The target is the bacterial nitrogen regulatory protein P-II. Its site lies mainly on two helices, and the binder is a nanobody. Structures and outcomes alike are computer predictions, with no assay behind any ranking.

Target sequence: MIKIEAIVRTSRFEAVKDALTQIGIQGITVSEVKGCGKQKGAVEHYRGSEYEIILHPKVKIEIVTVKDNMDKIIAAIEYGARTGEIGDGKIFVSEIIEAVQVRTGQRGVGVL

Starting nanobody: EVQLVESGGGLVQAGGSLRLSCVASGITLSNNMLAWYRQPPGNERDWVATILRKYAFYADSVKGRFTVSRDNAKNTLYLQMNSLEPEDTATYYCWDLRSRIWGQGTLVTVSS

Co-folded model of the target and the binder:
Amino acid sequence: MIKIEAIVRTSRFEAVKDALTQIGIQGITVSEVKGCGKQKGAVEHYRGSEYEIILHPKVKIEIVTVKDNMDKIIAAIEYGARTGEIGDGKIFVSEIIEAVQVRTGQRGVGVL
Amino acid sequence: EVQLVESGGGLVQAGGSLRLSCVASGITLSNNMLAWYRQPPGNERDWVATILRKYAFYADSVKGRFTVSRDNAKNTLYLQMNSLEPEDTATYYCWDLRSRIWGQGTLVTVSS
């Protein structure tokens, strides 16, 4: 089992959702977050603060699924989220050692 | 102008095969998320298959019988339909997620 976490532009969330829906992914968790985005060498108005951390609104999408779905979900997220500009976001994949259905106490991939 | 044009529909006996084509103009289909839908007479449009890059996805009702593919050189999406059943009778449409454009459809009739 894996967890896929995508941090993407708020403006691209709908496109990512549409892409995931089109490949049959329905179990997603979405949260509004703020992320650090930087644009080096282009800070004109605040020269003394060109290294200041500025947080931007982003959307985090979390999907827990079987490992076989990893590449197709990453491809769908990239397809929906990519603009080609700095700040498009990142996708992280981690191993999940256990999933538990709260209602039944059942465990494993079958509860996904 | 973006256009998708389906062809290859017709009358076929149960157990037979057809290959549908969807030719695109005004967009390049390579790496796009493309899908086939079908609308049985008097019913809503149902999802059939999706292709994203090298990945293909199928509705349960067509798994193992239908194959989606594309030929980037011809800017064409294909649906190979084998072991056709009367329940496969529908107008088949291709669809591009990015442009949200539908084709005009091609009718497939499967006789028993």

Numbering is sequential along each chain, not by an antibody scheme, and every mutation is in the binder. One target helix presents Asp18, Ala19, Gln22 and Ile23, and the other presents residues from Asp71 to Tyr79. At the start, the binder's Met33 in CDR1 and Leu97 in CDR3 each reach both helices. CDR2 lies largely along the second, while the binder's Tyr37 and Thr50 hydrogen-bond to target Gln22.

What does Leu97Tyr do in CDR3? The design ranks lower than the start, which remains the current lead. Leucine rests against target Asp18, Ala19 and Tyr79, whereas with tyrosine the nanobody cannot be placed reliably. The larger, rigid ring may not fit between the helices.

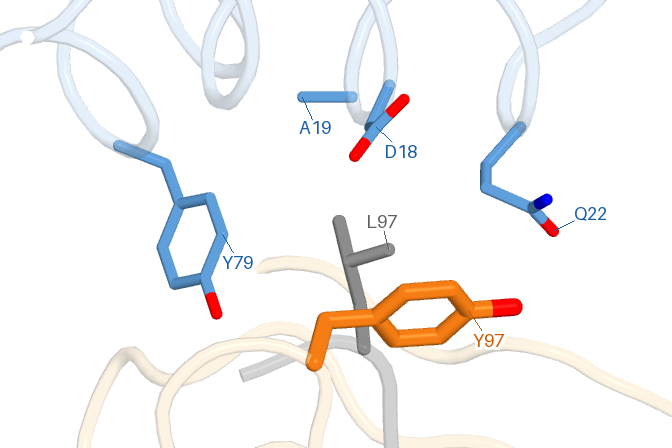
Leu97Tyr beside target Asp18, Ala19, Gln22 and Tyr79, with the old side chain gray, the new one orange and target residues blue. Only one of the repeated predictions is pictured each time, with dashes for its possible hydrogen bonds; the text goes by what most predictions agree on, which may be fewer bonds.

How does Trp95Tyr, also in CDR3, fare? It ranks about level with the current lead and is not kept. Both rings only graze target Gln22, so there seems to be little interaction to gain or lose.

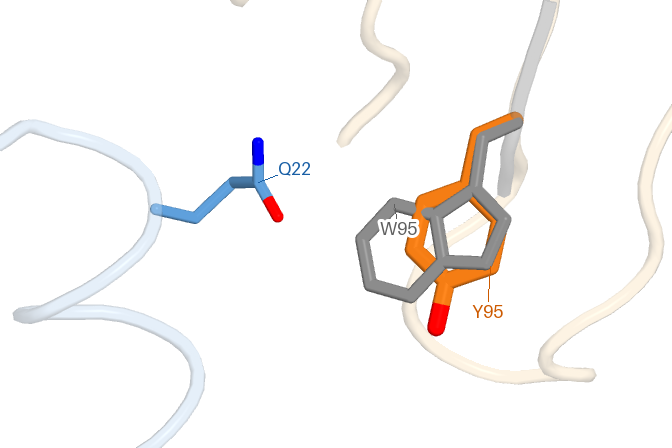
Trp95Tyr near target Gln22.

What follows from Met33Phe in CDR1? It is predicted to diminish binding greatly and is dropped. Methionine nestles among target Ala19, Gln22, Ala76 and Tyr79, but the mutant finds no dependable docking position. A flexible chain can probably follow this surface in a way that a broad, flat ring cannot.

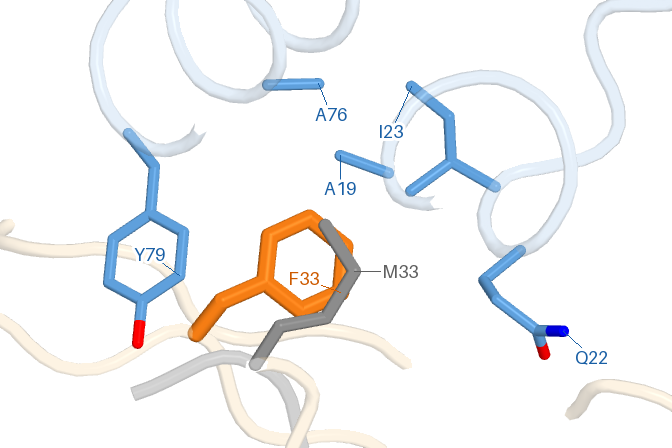
Met33Phe among target Ala19, Gln22, Ile23, Ala76 and Tyr79.

What about Arg53Tyr in CDR2? This design ranks higher and becomes the current lead. Arginine's salt bridge to target Glu78 gives way to tyrosine packing against target Ala75. Exposed salt bridges compete with water and often contribute little, so covering a small nonpolar patch may be the better trade.

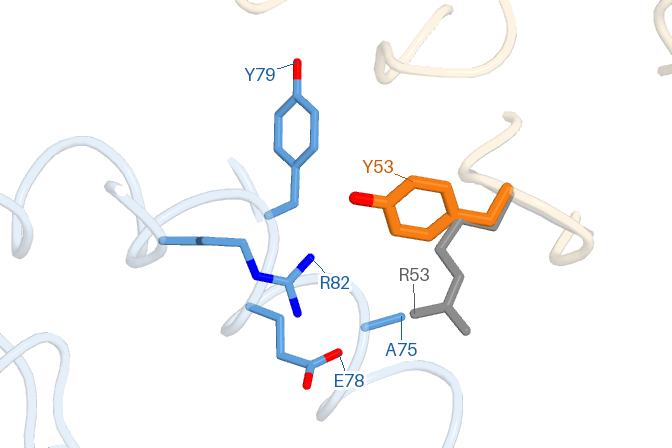
Arg53Tyr with target Ala75, Glu78, Tyr79 and Arg82.

What happens when Phe57Tyr adds a hydroxyl to CDR2? The design ranks lower, so phenylalanine stays. Both rings lie against target Ile23 and Lys72, and tyrosine also reaches Gly24 in the adjoining target loop. Its hydroxyl makes no hydrogen bond to the target here, so it may shed water without compensation.

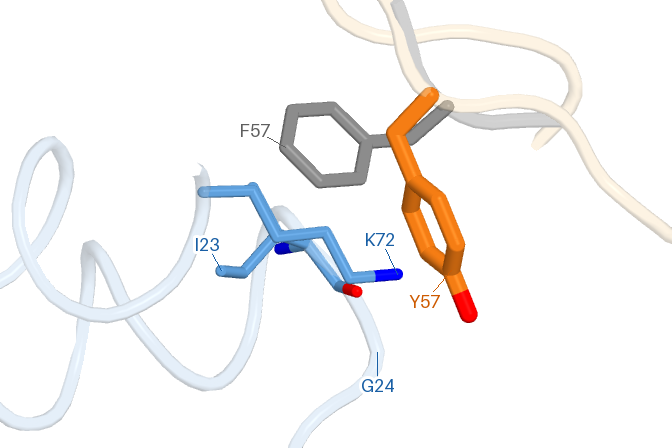
Phe57Tyr beside target Ile23, Gly24 and Lys72.

And Ala56Thr, next door? Predicted binding is essentially unchanged, and the current lead stands. Neither residue keeps in contact with the target, which fits the neutral result.

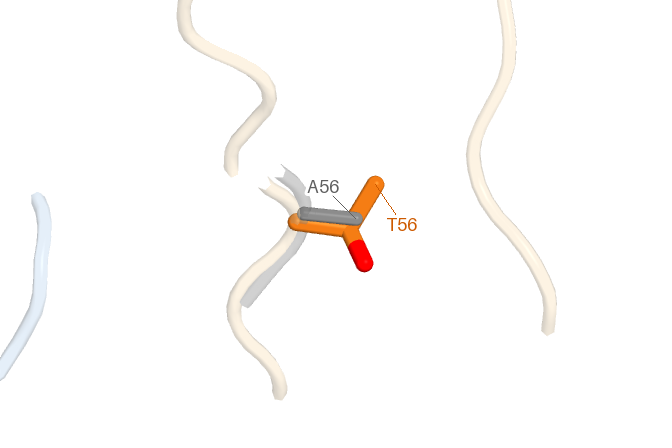
Ala56Thr, with no target residue close enough to be drawn.

How do Asn31Asp and Asn32Arg in CDR1 combine with Leu97Pro? Together they are predicted to boost binding, and all three carry forward. Position 31 only brushes target Tyr79 either way, and position 32 loses its hydrogen bond to that residue. Proline trades leucine's packing on target Asp18 and Ala19 for Gln22, which the binder's Ala35 now meets too. Proline might stiffen CDR3, but no single mutation can be credited.

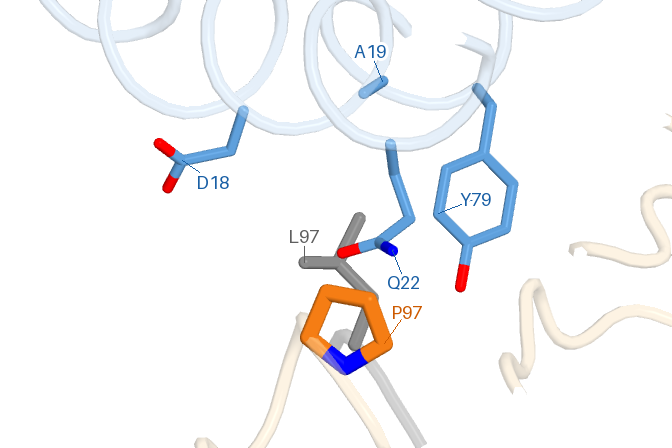
Leu97Pro with target Asp18, Ala19, Gln22 and Tyr79.

What comes of Leu34Ile, Lys54Glu and Arg98Ala, one in each CDR? The design ranks lower and is set aside. Positions 34 and 54 have no lasting target contact before or after, while alanine gives up most of arginine's contact with target Tyr79. At target Gln22, the binder's Trp47 gains contacts as its Ala35 loses packing and its Trp95 a hydrogen bond. Uncovering Tyr79 is a plausible cost, though it is not isolated.

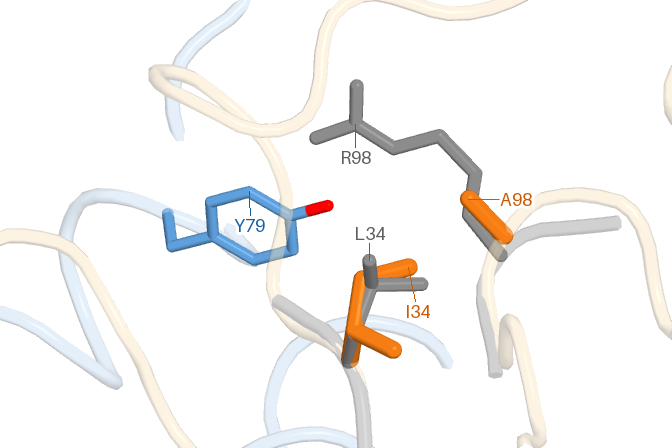
Arg98Ala and Leu34Ile, with target Tyr79.

What if Ala56Thr, Phe57Tyr and Pro97Leu arrive together? The combination ranks higher and takes over as the current lead. Thr56 gains a hydrogen bond from its backbone to target Lys72, and Tyr57 keeps the ring's packing while bonding to the Lys72 backbone. The restored leucine spans target Asp18, Ala19, Gln22 and Tyr79. The binder's framework Tyr37 and Trp47 close in on target Gln22, although its Ala35, Leu52 and Tyr53 lose some packing. Ala56Thr alone is neutral and Phe57Tyr alone unfavorable in an earlier lead, so context seems to matter.

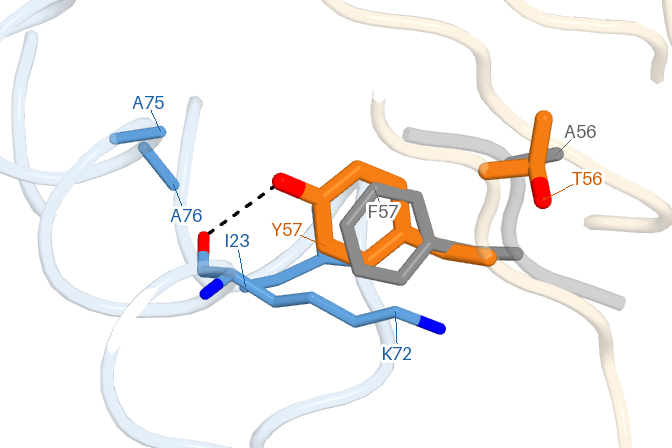
Phe57Tyr and Ala56Thr beside target Ile23, Lys72, Ala75 and Ala76.

Where do Met33Asn, Leu52Ile and Arg100Asn leave the design? It ranks far lower and is discarded. In the current lead, Met33 bridges the helices, Leu52 covers target Ala75 and Tyr79, and Arg100 forms a salt bridge with target Asp18. The mutant has no trustworthy placement. A polar group in a largely nonpolar spot, altered branching and a lost charge could each contribute.

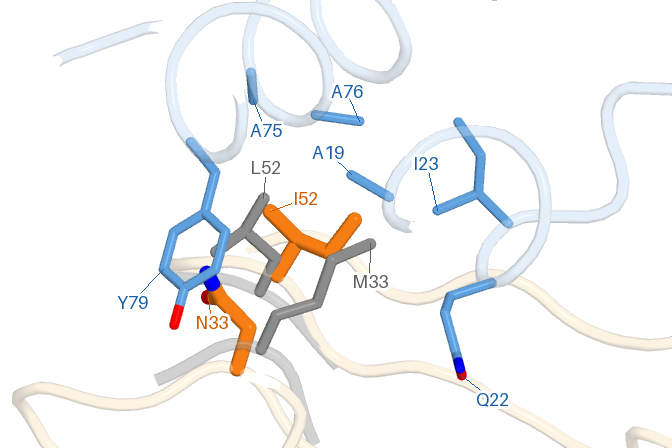
Met33Asn and Leu52Ile, laid onto the earlier design's pose, with target Ala19, Gln22, Ala75 and Tyr79.

What is the effect of Asp31Phe, Arg32Gly and Tyr55His? They are predicted to diminish binding sharply, and none is kept. Asp31 and Arg32 only skim target Tyr79, but Tyr55 lies across target Asp71, Lys72 and Ala75. No convincing complex emerges for the mutant. Histidine may cover that helix less well, and glycine may loosen CDR1.

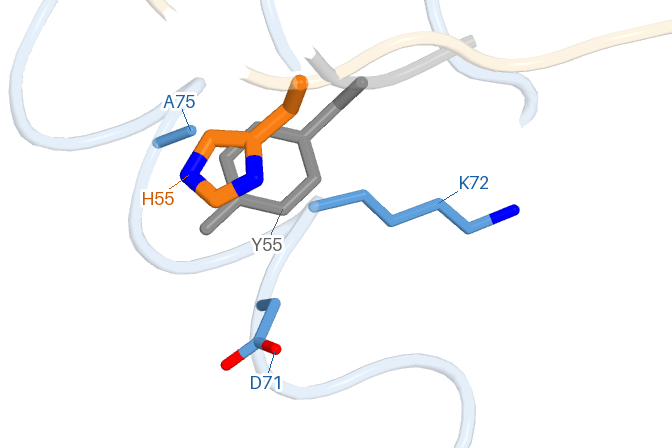
Tyr55His beside target Asp71, Lys72 and Ala75.

How does Asp31Phe fare with Met33Thr and Tyr55Thr instead? This design ranks far lower, leaving the current lead in place. Its position on the target is uncertain. Threonine is probably too short to match either methionine's reach across the helices or tyrosine's coverage of target Asp71, Lys72 and Ala75, but the three effects cannot be separated.

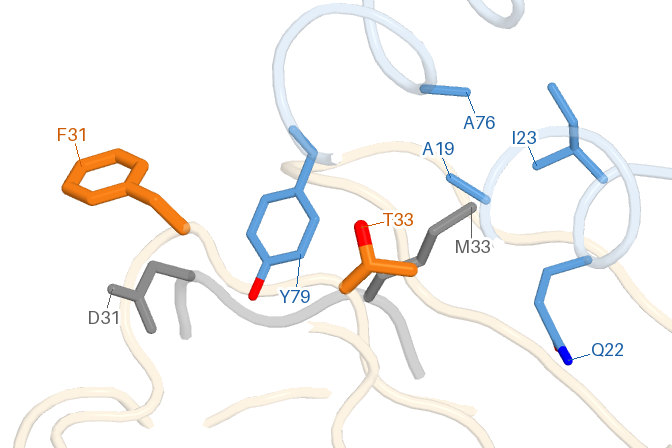
Met33Thr and Asp31Phe with target Ala19, Gln22, Ile23, Ala76 and Tyr79.

What does Arg100His do alone? It ranks lower, so arginine stays. The salt bridge to target Asp18 shrinks to a glancing touch. The binder's Trp47 also leaves target Gln22 and Ile23, while its Trp95 settles against Gln22. Histidine is shorter and mostly uncharged, which suggests that reach and positive charge matter here.

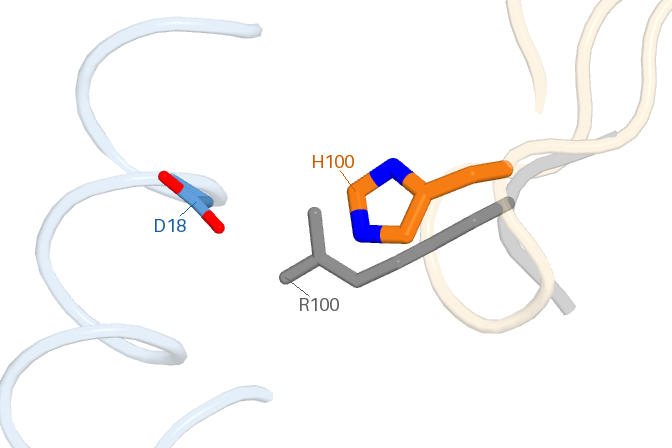
Arg100His near target Asp18.

How about Asp31Tyr, Tyr55Phe and Arg98Thr? Predicted binding falls steeply, and the current lead holds. Position 31 remains marginal, and phenylalanine meets the same target residues as tyrosine. Threonine keeps a hydrogen bond to target Tyr79 but lacks arginine's packing. The binder's Tyr37 and Trp47 lose contacts with target Gln22, while its Thr50, Leu52 and Tyr53 gain contacts on the helices. These mixed changes do not clearly explain so large a drop.

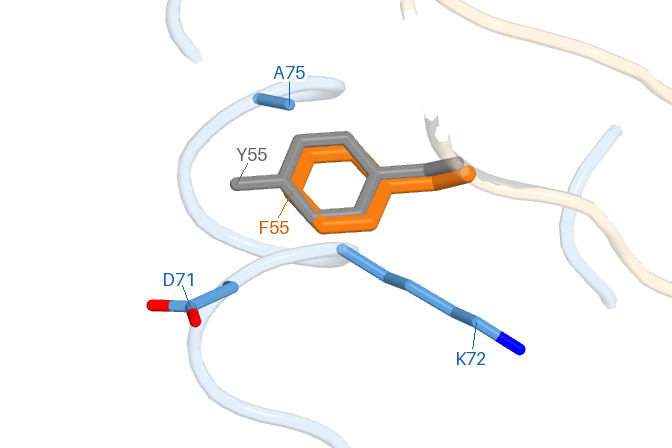
Tyr55Phe beside target Asp71, Lys72 and Ala75.

What results from Met33Asn, Tyr55Lys and Thr56Glu? The design ranks far lower and is not adopted. The packing of Met33 and Tyr55, and Thr56's backbone bond to target Lys72, give way to an unsettled complex. Asparagine may be too short and polar, and the new lysine may be repelled by target Lys72.

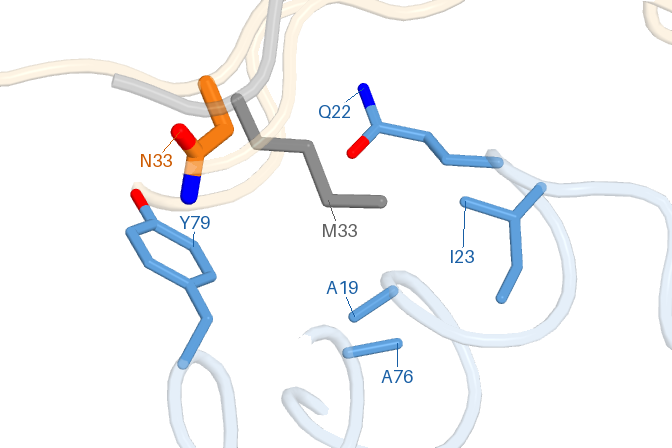
Met33Asn among target Ala19, Gln22, Ile23, Ala76 and Tyr79.

What happens if Tyr57Phe restores the original ring? The mutation is predicted to diminish binding, so tyrosine remains. Packing on target Ile23 and Lys72 persists, and the binder's Leu52 gains target Ala76, but the bond to the Lys72 backbone disappears. Together with the earlier Phe57Tyr design, this suggests that the hydroxyl pays off only when it has a hydrogen-bond partner.

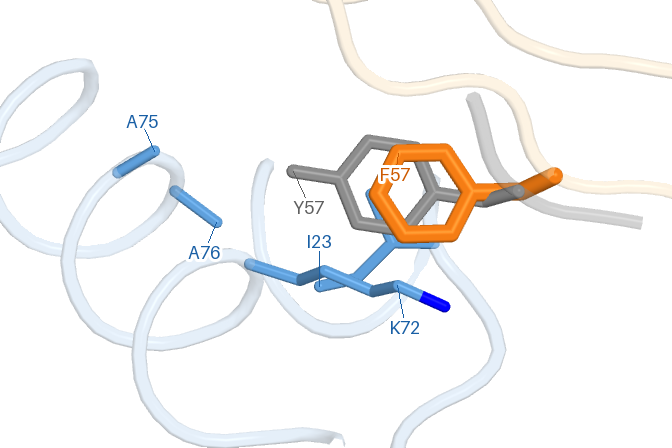
Tyr57Phe with target Ile23, Lys72, Ala75 and Ala76.

How does CDR2 respond to Leu52Pro, Tyr55Leu and Tyr57Ser? The design ranks far lower and is dropped. The nanobody docks differently: Pro52 has no stable target contact, Leu55 grazes target Arg12, and Ser57 meets target Thr83 and bonds to the Arg82 backbone. Removing the large side chains around target Lys72 and Ala75 probably undermines the original orientation.

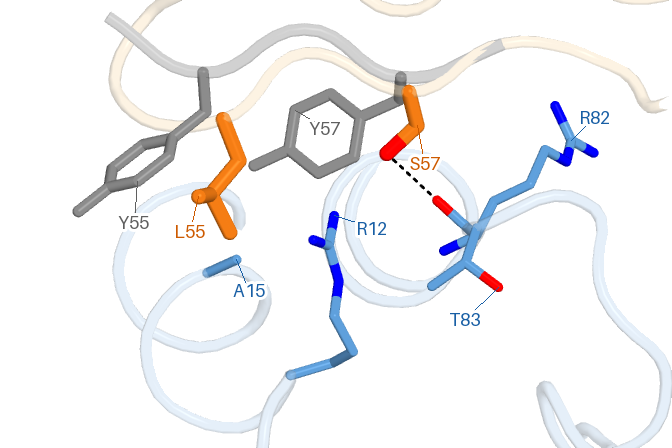
Tyr57Ser and Tyr55Leu, with the old binder laid onto the new pose, near target Arg12, Ala15, Arg82 and Thr83.

What do Arg32Phe, Thr56Glu and Arg100Tyr bring? They are predicted to diminish binding greatly and are not carried forward. Arg32 is peripheral, but Thr56 bonds to target Lys72 and Arg100 pairs with target Asp18. The mutant cannot be positioned with confidence. Losing the salt bridge likely contributes, as with Arg100His, though the other mutations may add to the cost.

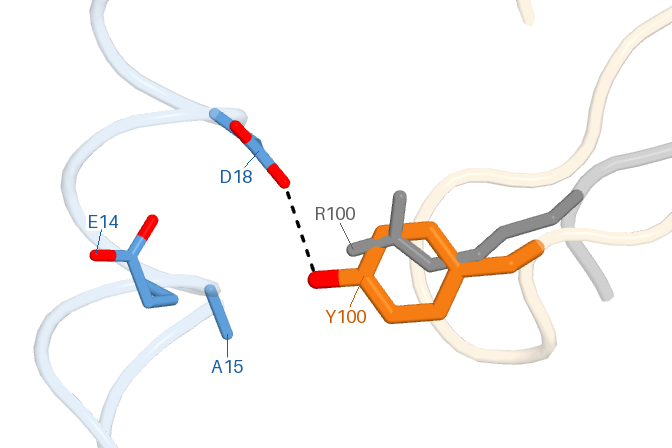
Arg100Tyr near target Glu14, Ala15 and Asp18.

What happens when Leu97Gly removes a CDR3 side chain? The design ranks far lower, and leucine stays. Its packing on target Asp18, Ala19, Gln22 and Tyr79 dwindles to a faint touch on Tyr79. The binder's Tyr37 and Trp47 lose contacts with target Gln22, while its Thr50, Leu52 and Tyr53 gain some on the helices. Glycine probably leaves a gap and loosens the loop, whereas proline still offers a compact nonpolar ring.

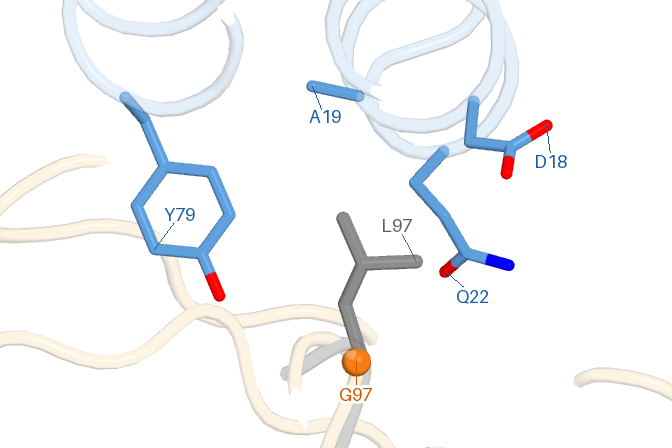
Leu97Gly with target Asp18, Ala19, Gln22 and Tyr79.

The best design overall carries Asn31Asp, Asn32Arg, Arg53Tyr, Ala56Thr and Phe57Tyr, with leucine back at position 97. It ranks far higher than the start, and its predicted interface is moderately confident.

Final nanobody: EVQLVESGGGLVQAGGSLRLSCVASGITLSDRMLAWYRQPPGNERDWVATILYKYTYYADSVKGRFTVSRDNAKNTLYLQMNSLEPEDTATYYCWDLRSRIWGQGTLVTVSS

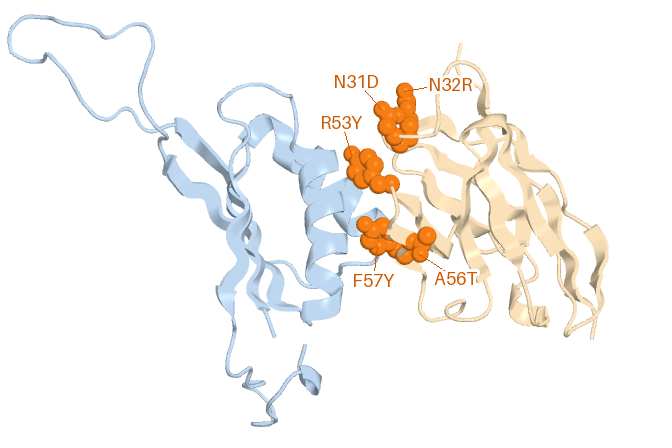
The final complex, with the target pale blue, the binder pale orange and side chains that differ from the start as orange spheres.

The predictions favor a binder that bridges the two helices with medium-sized nonpolar side chains, methionine at 33 and leucine at 97, and surrounds target Gln22 with hydrogen-bond partners such as Tyr37, Trp47 and Thr50. In CDR2 they favor broad packing from Leu52 and Tyr55, tyrosine over arginine at 53, and tyrosine at 57 provided its hydroxyl reaches the backbone of target Lys72. In CDR3 they favor a long, positive residue at 100 facing target Asp18 and, less certainly, arginine at 98 against target Tyr79.

They disfavor the aromatic rings tried at 33 and 97, glycine at 97, and loss of the charge at 100. Designs with a short polar residue at 33, or with Leu52 or Tyr55 replaced, all rank far lower, although those mutations appear only in combination with others.